Mutational trials of an antibody Fv against protein O58714

The target was the protein with UniProt accession O58714. Its site comprised two helical segments and adjoining strands, where many charged side chains, mostly acidic, surround a few hydrophobic ones.

Target sequence: MRVDLNSDLGESFGRYKLGLDEEVMKYITSANVACGWHAGDPLVMRKTVRLAKENDVQVGAHPGYPDLMGFGRRYMKLTPEEARNYILYQVGALYAFAKAEGLELQHVKPHGALYNAMVKEEDLARAVIEGILDFDKDLILVTLSNSRVADIAEEMGLKVAHEVFADRAYNPDGTLVPRGRPGAVIEDKEEIAERVISMVKDGGIRAINGEWVDLKVDTICVHGDNPKAVEITSYIRKVLEEEGVKIVPMKEFI

Starting Fv: VH: EVQLLESGGGLVQPGGSLRLSCAASGFTFKDYAMSWVRQAPGKGLEWVSSISGRGGRTYYADSVKGRFTISRDNSKNTLYLQMNSLRAEDTAVYYCAKDLRYYPSGYFDYWGQGTTVTVSS VL: QAVLTQPASLSASPGASASLTCTLRSGINVGTYYIYWYQQKPGSPPQYLLRYKSDSDKQQGSGVPSRFSGSKDASANAGILLISGLQSEDEADYYCMIWHSYAWVFGGGTKLTVL

A model of the two together, with the target as the first chain:
């Protein structure tokens, strides 16, 4: 039994510092590096890629809407042509820094509102997948577990890692309860650990209304925003290891 | 081969306490949720309580909330039910049941023989 | 009003089919629930048979013969356990169960007699 641990990193920009990248990098296998549109900038991108290299963490692009002010968490209507080329541009931009450090890209994980919009909008999902395929057909798309996006990507010949969230409540249909709703975010580390174990061992979790949701688990999203988030990430890794789960980069099994 | 062996039943006065144990073998105990289900003489099944594999989640029937406590010791492969403030209606055979999953799922795939609790004056 | 209601008894002939019902109380829609089924023979603990939510979301217990199957009758707001090709060893008590309001709830049970 094996799983990847991924985290969003490289989200600082200019004089603003976001997250505890150096600390969380010790516990993850895949880094989703911001591409300068929702967060990050060229200096942050280069530094984050080098940090991943130093920690033997695989590098992936974390592209989002062009929305620095909203951290890419506000929906933006894109044409398929825009979506395709926004992805190609951002992946290519991060690849430049990866290549400069002697690395290849492992994966692409869309950020924030874009990630969520793809679950609901098939034309958007196809356009994003086309942008990834335009760059490199061997990249892995990280997307919501058992989503229609995952099915579309497989149909189009793109590798997929099914992603789960131990700290987010699920709706019965397998979508995430929107942030800001009561119960949407789980903060207790023991409850998060119970959920992670259920996801990995049972292949699912109970939704917010108590119904069972089947989940395929290739990668688990973990956080490094602040010291508590790093503590929880460290604890998730410890718990998985105690349960005999191999924690390895997704490229080793996808 | 999965085995579940309940113990600790007996005769007790109303208001008294008992602690039931269930010794488990033949599977990796910590990987599976466990439950207690009881059956009063000549009556049907009644779910009592469930606990996740690590013990981080517990559930109780309304009829026992505040009086019964489910727990487990994974180093001893043992499930417990602490029963306080016992009432005549708690008289039953108490079964230990193994879940098919880590989190309580209702797939009680293996059951013990049961232990009898009698609450009477 | 009980959450689940089952007939107290049912009789059927060897080789015939038996249809055991598990009716949910008014206000609870059978369509959204997994219905779990257990068999209990005299002097023995219960045994898991199967669960049913829909034809695309069901699960048979290990070693349970395919002649046991689940379904639902939406108009009666009921889960159904169908036992085809009845054999004498099918004579037992049968319980349905659901997860409702953070609790597992059993029905009262049906004694199946095979004559």
């Amino acid at each position: 039994m094996r799983v990847d641990l991924n985290s969003d990193l490289g989200e600082s920009f200019g004089r603003y510092k976001l997250g505890l990248d150096e600390e969380v990098m010790k516990y993850i296998t895949s880094a989703n590096v911001a591409c300068g549109w929702h967060a990050g900038d060229p200096l942050v991108m280069r530094k984050t890629v080098r940090l991943a290299k130093e920690n033997d963490v695989q590098v992936g692009a974390h592209p989002g809407y062009p929305d620095l002010m909203g951290f890419g968490r506000r929906y933006m209507k894109l044409t398929p042509e825009e979506a395709r080329n926004y992805i190609l541009y951002q992946v290519g931009a991060l690849y430049a820094f990866a290549k400069a450090e002697g690395l290849e890209l492992q994966h692409v994980k869309p950020h924030g509102a874009l990630y969520n919009a793809m679950v609901k909008e098939e034309d958007l999902a196809r356009a994003v997948i086309e942008g990834i395929l335009d760059f490199d057909k061997d990249l892995i798309l990280v997307t919501l577990s058992n989503s229609r996006v995952a099915d579309i990507a497989e149909e189009m010949g793109l590798k997929v890692a099914h992603e789960v969230f131990a700290d987010r409540a699920y709706n019965p249909d397998g979508t995430l309860v929107p942030r800001g709703r009561p119960g949407a975010v789980i903060e207790d580390k023991e409850e998060i650990a119970e959920r992670v174990i259920s996801m990995v061992k049972d292949g699912g979790i109970r939704a917010i209304n108590g119904e069972w949701v089947d989940l395929k688990v290739d990668t688990i999203c973990v956080h490094g925003d602040n010291p508590k988030a790093v503590e929880i990430t460290s604890y998730i890794r410890k718990v998985l290891e105690e349960e005999g789960v191999k924690i390895v980069p997704m490229k080793e099994f996808i | 081969e999965v085995q579940l062996l309940e113990s600790g039943g007996g005769l007790v006065q109303p208001g008294g306490s008992l602690r039931l144990s269930c010794a488990a073998s033949g599977f990796t105990f910590k990987d599976y949720a466990m439950s207690w289900v009881r059956q009063a003489p000549g009556k049907g099944l009644e779910w009592v309580s469930s606990i996740s594999g690590r013990g981080g989640r517990t559930y109780y029937a309304d009829s026992v909330k505040g009086r019964f406590t489910i727990s487990r010791d994974n180093s001893k492969n043992t499930l417990y039910l602490q029963m306080n403030s016992l009432r005549a209606e708690d008289t039953a055979v108490y079964y230990c049941a193994k879940d098919l999953r880590y989190y309580p799922s209702g797939y009680f795939d293996y059951w013990g023989q049961g232990t009898t609790v009698t609450v009477s004056s | 009003q009980a959450v689940l209601t089952q007939p107290a008894s049912l009789s059927a002939s060897p080789g015939a089919s038996a249809s055991l019902t598990c009716t949910l109380r008014s206000g609870i829609n059978v369509g959204t629930y997994y219905i779990y089924w257990y068999q209990q023979k005299p002097g023995s603990p219960p045994q898991y048979l199967l669960r049913y939510k829909s034809d695309s979301d069901k699960q048979q217990g290990s070693g349970v013969p395919s002649r046991f199957s689940g379904s639902k009758d939406a108009s009666a707001n009921a889960g159904i356990l169908l036992i085809s090709g009845l054999q004498s060893e099918d004579e037992a008590d049968y319980y349905c169960m659901i997860w409702h309001s953070y609790a597992w709830v059993f029905g009262g049970g049906t004694k199946l007699t095979v004559l």

Binder residues are marked HC (heavy chain) or LC (light chain) and numbered sequentially along each chain. Each trial mutated the baseline, the best design up to that point. All structures and outcomes were model predictions, and experiments might show otherwise.

Trial 1. HC Ser52 to Arg, HC Arg54 to Ile and LC Lys53 to Asn greatly reduced predicted binding. In the baseline, HC Ser52 hydrogen-bonded to target Glu194, HC Arg54 lay against target Ile197 and Val239, and LC Lys53 formed a salt bridge with target Glu211. The variant could not be placed reliably. Crowding at the small serine's position and loss of a charge pair were both plausible causes.

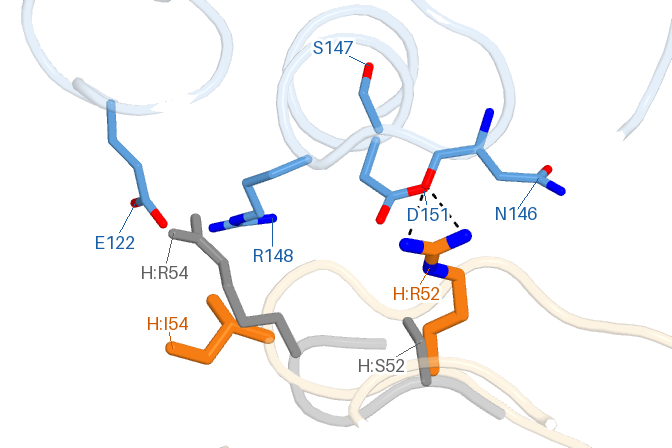
HC Arg54 to Ile and HC Ser52 to Arg, with the old binder laid onto the new pose, old side chains gray, new ones orange, and target Glu122, Asn146, Arg148 and Asp151 blue. Here and below, any dashes link polar atoms that lie close in one sampled model; the discussion ignores those that don't recur across predictions.

Trial 2. With HC Tyr102 to Arg and HC Tyr103 to Asp, computed binding went down. These CDR-H3 tyrosines had together covered target Glu194, Ile197, Ser198, Lys201 and Arg206, and both made backbone hydrogen bonds to target Asp202. No dependable pose emerged, suggesting that the charged replacements could not substitute for the broad ring surfaces.

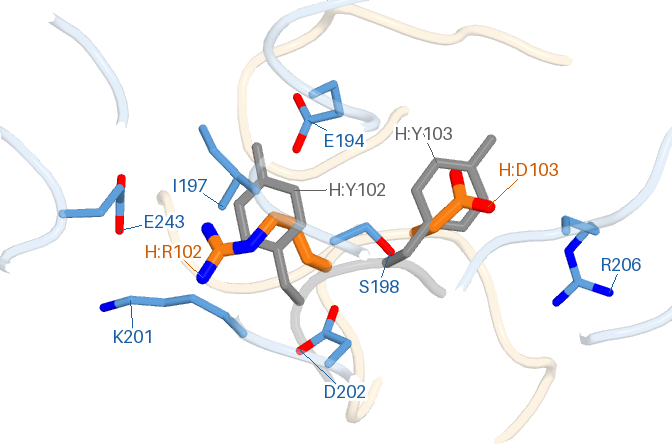
HC Tyr102 to Arg and HC Tyr103 to Asp, with target Glu194, Ile197, Ser198, Lys201, Asp202 and Arg206.

Trial 3. HC Lys30 to Ser, HC Arg57 to Lys and HC Tyr103 to Trp came out ahead in the prediction and became the baseline. The larger ring kept the tyrosine's contacts and added target Glu194, Arg195, Ile205 and Trp212. HC Ser30 gave up a salt bridge to target Glu243 but removed a positive charge near target Lys201, while HC Lys57 only grazed target Glu194, where the arginine had packed. Wider packing or reduced repulsion may have helped.

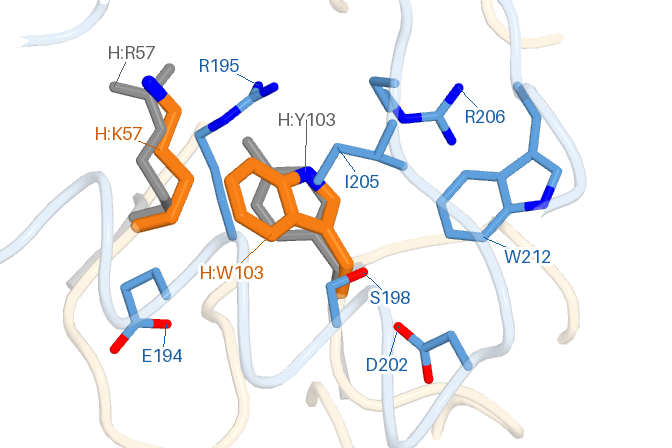
HC Tyr103 to Trp and HC Arg57 to Lys, with target Glu194, Arg195, Ile205, Arg206 and Trp212.

Trial 4. HC Trp103 to Tyr and LC Tyr102 to Asp left predicted binding essentially unchanged, and the baseline stayed. The tryptophan's extra contacts disappeared, as did the LC tyrosine's hydrogen bond to the target Ile208 backbone and its contact with target Gly210. LC Tyr34 newly met target Trp212. Either the lost contacts mattered little or the mutations offset each other.

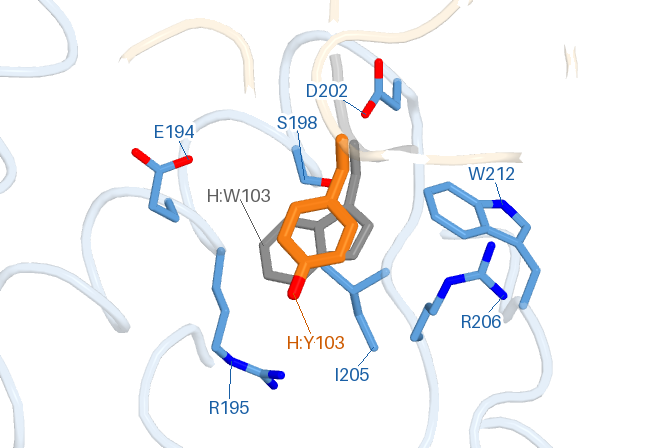
HC Trp103 to Tyr, with target Ser198, Asp202, Arg206 and Trp212.

Trial 5. HC Ser52 to Thr, HC Trp103 to Tyr and LC Tyr34 to Glu strengthened the modelled interaction and were carried forward. LC Glu34 in CDR-L1 formed a salt bridge with target Arg206, where the tyrosine had lacked a stable contact, and HC Ser105 gained a backbone hydrogen bond to that arginine. HC Thr52 kept the bond to target Glu194. The new polar contacts may have outweighed the narrower packing of HC Tyr103.

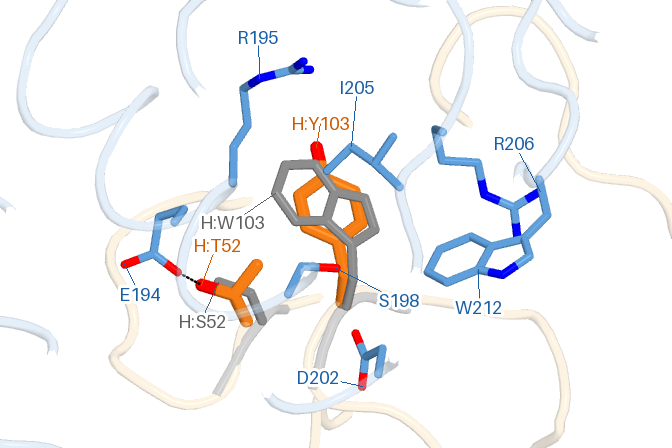
HC Trp103 to Tyr and HC Ser52 to Thr, with target Glu194, Ser198, Asp202 and Arg206.

Trial 6. The variant with HC Thr52 to Ser and HC Tyr107 to Ala was predicted to bind worse. The hydrogen bond to target Glu194 survived, and neither residue at HC 107 engaged the target steadily. The losses lay elsewhere: HC Arg54 no longer packed against target Glu243, nor HC Tyr102 against target Lys201, suggesting small shifts in the loops.

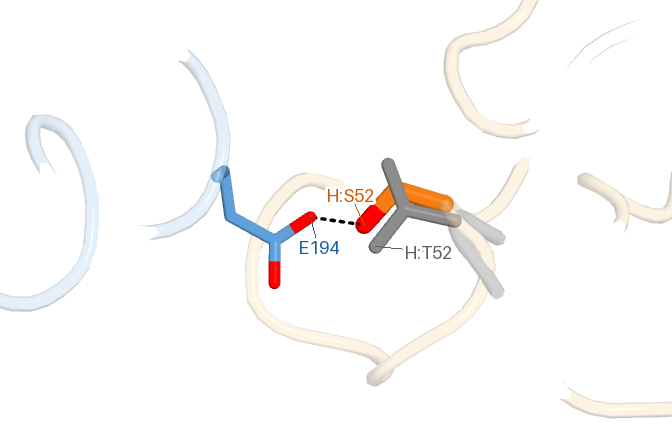
HC Thr52 to Ser, with target Glu194.

Trial 7. HC Thr52 to Ser alone reduced predicted binding. Either hydroxyl bonded to target Glu194, but HC Arg54 lost contact with target Val239 and HC Ser105 lost its backbone bond to target Arg206. Threonine's additional methyl group may have steadied CDR-H2 in this baseline.

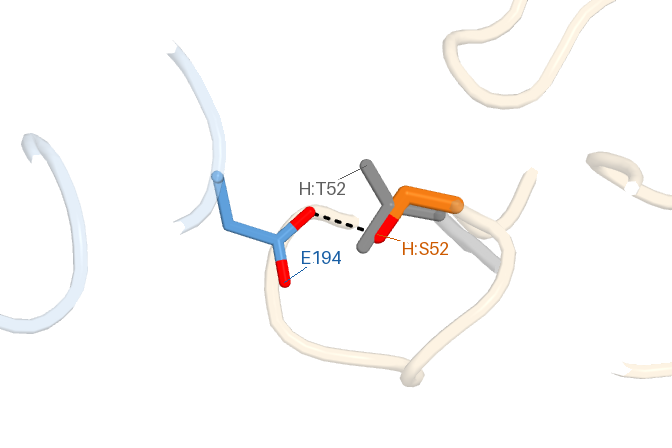
HC Thr52 to Ser, shown beside target Glu194.

Trial 8. HC Thr52 to Ser, LC Thr32 to Lys and LC Glu34 to Gln came out behind in the prediction. Neutral LC Gln34 lost the salt bridge to target Arg206 and only brushed target Trp212. LC Lys32, like the threonine, hardly reached target Glu211, and the bridge from LC Lys53 to that glutamate disappeared. Losing two charge pairs probably hurt, although the serine mutation had been unfavorable by itself.

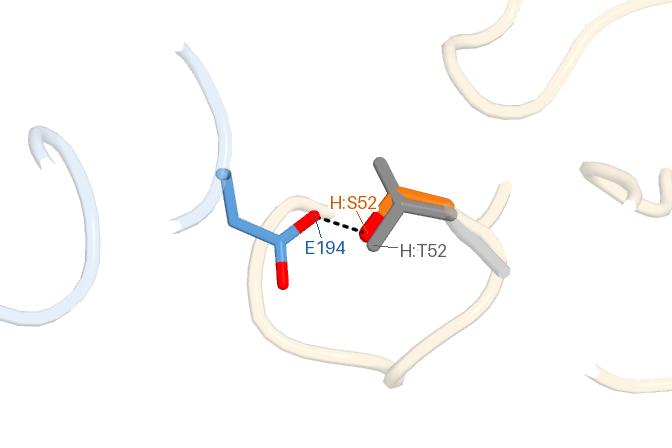
The HC Thr52 to Ser mutation and target Glu194.

Trial 9. With HC Ser35 to His and HC Thr52 to Ser, computed binding went up, giving a new baseline. Comparison with trial 7 assigned the gain to the CDR-H1 histidine. The contacts did not explain it, since neither residue at HC 35 held the target and HC Ser52 simply kept the bond to target Glu194. Histidine may have improved packing beneath the binding loops.

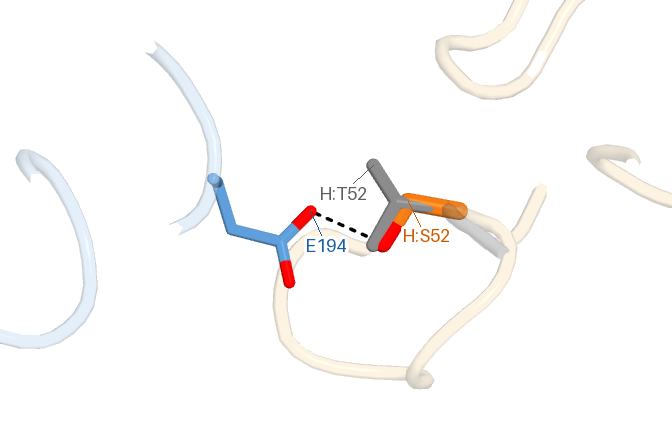
HC Thr52 to Ser, drawn with target Glu194.

Trial 10. HC His35 to Ser and HC Gly55 to Ser made the modelled interaction far weaker. HC Gly55 had lightly touched target Glu194, and the variant had no trustworthy pose. It differed from the trial 7 design, which retained a pose, only at HC 55. Beyond the cost of removing the histidine, CDR-H2 may therefore have needed glycine's small size or backbone freedom.

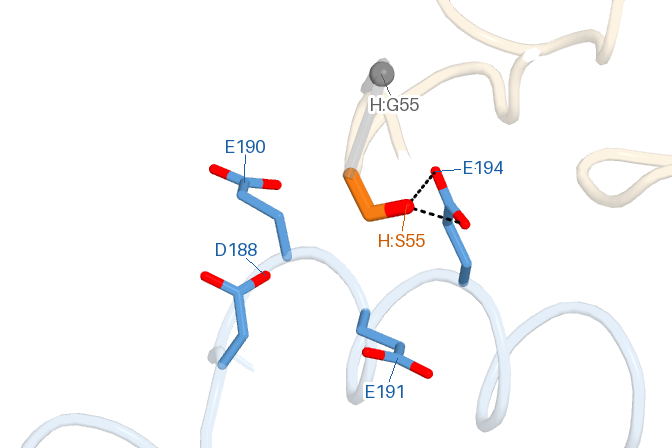
HC Gly55 to Ser, with the old binder laid onto the new pose and target Asp188, Glu190, Glu191 and Glu194 drawn.

Trial 11. After HC Ser105 to Thr, LC Ser101 to Asp and LC Tyr102 to Ser, computed binding stayed about level, and none was kept. HC Thr105 rested against target Trp212, whereas the serine had skimmed target Arg206. Neither LC position made lasting contact before or after. HC Arg54 traded salt bridges with target Glu242 and Glu243 for ones with target Glu190 and Glu194, possibly an even exchange.

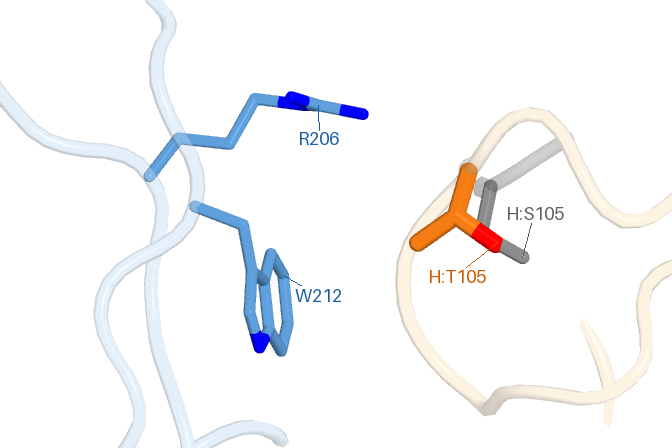
HC Ser105 to Thr, with target Arg206 and Trp212.

Trial 12. HC Ser105 to Thr with LC Lys53 to Arg reduced predicted binding. The CDR-L2 arginine preserved the salt bridge to target Glu211 and added packing there, while HC Thr105 only grazed target Arg206 and Trp212. HC Arg54 switched partners as in trial 11. These contacts offered no clear reason for the decline.

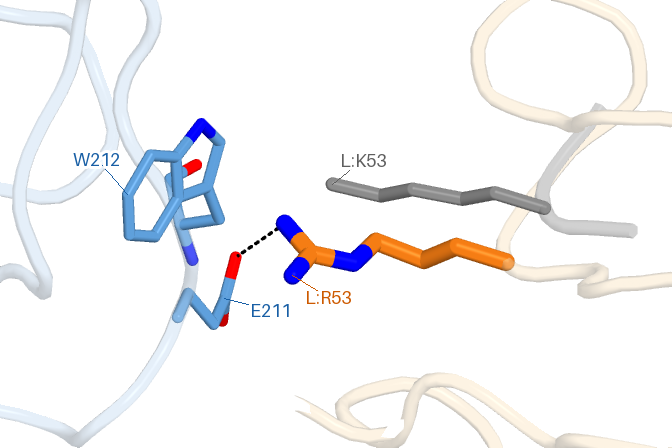
LC Lys53 to Arg, with target Glu211 and Trp212.

Trial 13. LC Tyr102 to Ser alone came out slightly ahead in the prediction and was kept. Neither side chain had a stable target contact in this background, but LC Trp99 gained packing against target Gly210. A smaller residue may have let this CDR-L3 neighbor settle closer.

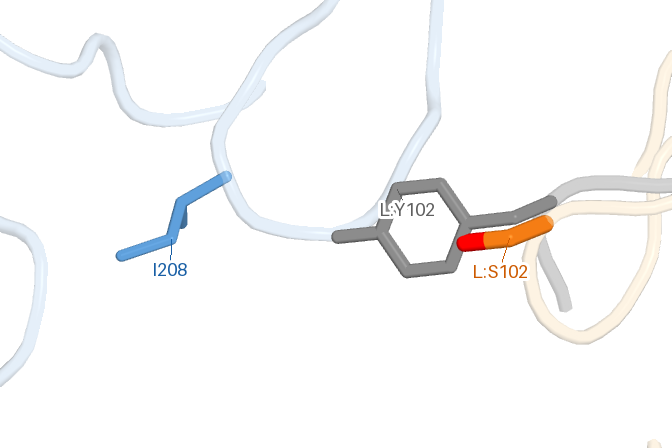
LC Tyr102 to Ser, with target Ile208.

Trial 14. HC Phe108 to Met, HC Tyr110 to Val and LC Ser101 to Asp made no appreciable difference to predicted binding and were not retained. None of these positions engaged the target consistently, before or after. LC Trp99 lost its contact with target Gly210 and LC Asp57 approached the like-charged target Asp214, with no evident net cost.

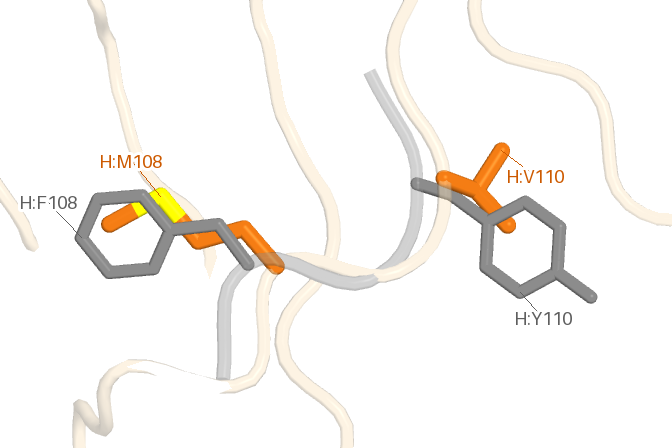
HC Phe108 to Met and HC Tyr110 to Val, with no target residue close enough to draw.

Trial 15. With HC Tyr59 to Trp and LC Ser101 to Asp, the modelled interaction was about as strong as before, and the baseline stood. Old and new residues alike lacked stable target contacts. HC Arg54 again moved from target Glu242 toward target Glu190 and Glu194, suggesting that its long side chain could use alternative acidic partners.

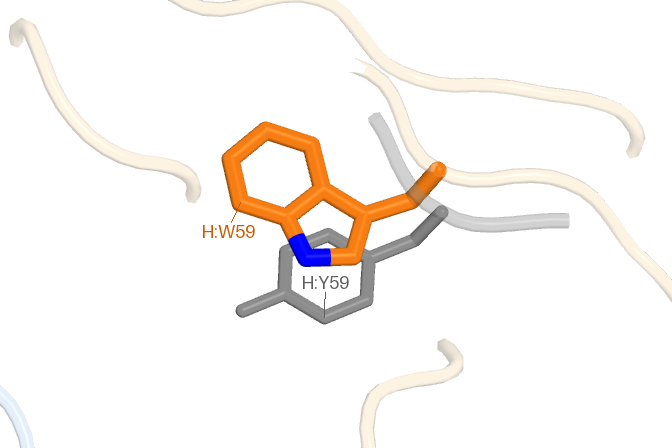
HC Tyr59 to Trp, with no target residue near enough to show.

Trial 16. HC Ser50 to Ala and LC Ser101 to Asp left computed binding about the same and were not adopted. Neither position held the target in either form, and no contacts changed elsewhere. The hydroxyl at HC 50 appeared dispensable in this combination.

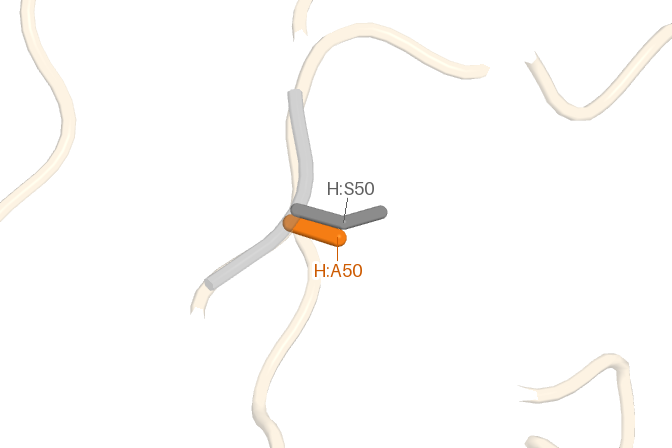
HC Ser50 to Ala, with no target residue in drawing range.

Trial 17. With LC Ser102 to Asp, the design was predicted to bind better and became the baseline. Neither residue had a persistent target contact, so the contacts did not account for the gain. Longer-range attraction to target Arg206 or an effect on CDR-L3 shape was possible. Aspartate here had brought no net gain in trial 4, but in another background and alongside a second mutation.

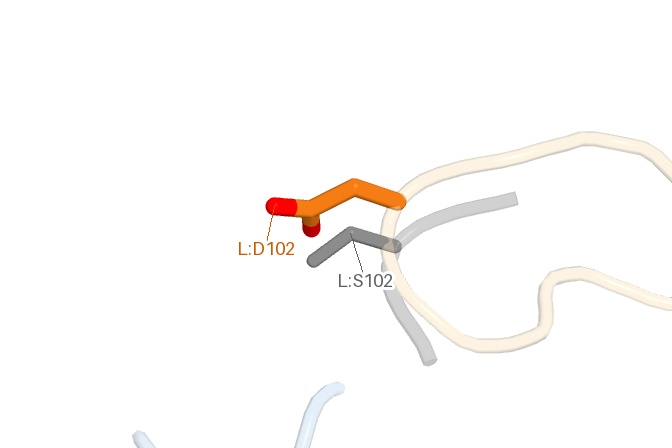
LC Ser102 to Asp, with no target residue close enough to draw.

The trial 17 design was the best overall, with a confidently modelled interface and predicted binding far better than at the start. Its net mutations were HC Lys30 to Ser, HC Ser35 to His, HC Arg57 to Lys, LC Tyr34 to Glu and LC Tyr102 to Asp.

Final Fv: VH: EVQLLESGGGLVQPGGSLRLSCAASGFTFSDYAMHWVRQAPGKGLEWVSSISGRGGKTYYADSVKGRFTISRDNSKNTLYLQMNSLRAEDTAVYYCAKDLRYYPSGYFDYWGQGTTVTVSS VL: QAVLTQPASLSASPGASASLTCTLRSGINVGTYEIYWYQQKPGSPPQYLLRYKSDSDKQQGSGVPSRFSGSKDASANAGILLISGLQSEDEADYYCMIWHSDAWVFGGGTKLTVL

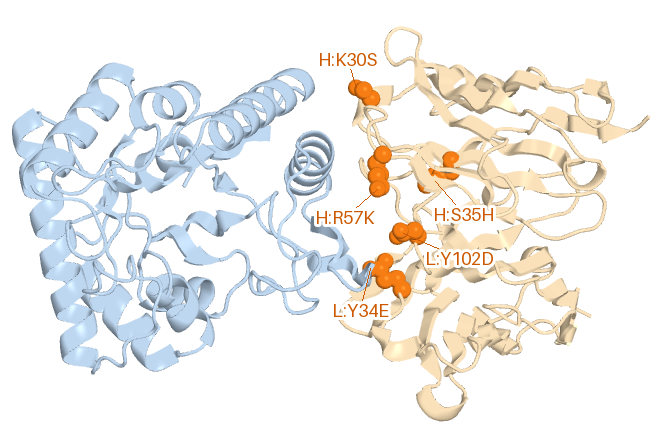
The final complex, with the target pale blue, the binder pale orange and side chains that differ from the start as orange spheres.

The predictions favored an aromatic center surrounded by complementary charges. HC Tyr102 and Tyr103 covered the target helix from Glu194 to Asp202, with HC Arg101 against target Asp202 and Trp212, and LC Trp99 against target Arg206. Target Glu194 was suited by a small hydroxyl residue at HC 52, with threonine ahead in the one direct comparison. HC Arg54 supplied both packing against target Ile197 and Val239 and a charge for nearby glutamates, while HC Asp31 and LC Lys53 paired with target Lys201 and Glu211, respectively.

Away from direct contact, the predictions favored histidine at HC 35 and aspartate at LC 102. Glutamate at LC 34 belonged to a favorable combination, although its salt bridge was absent from the final model. The changes to avoid, each tested only in combination, were charged replacements for the central tyrosines, arginine at HC 52 with isoleucine at HC 54, loss of HC Gly55 and replacement of LC Lys53.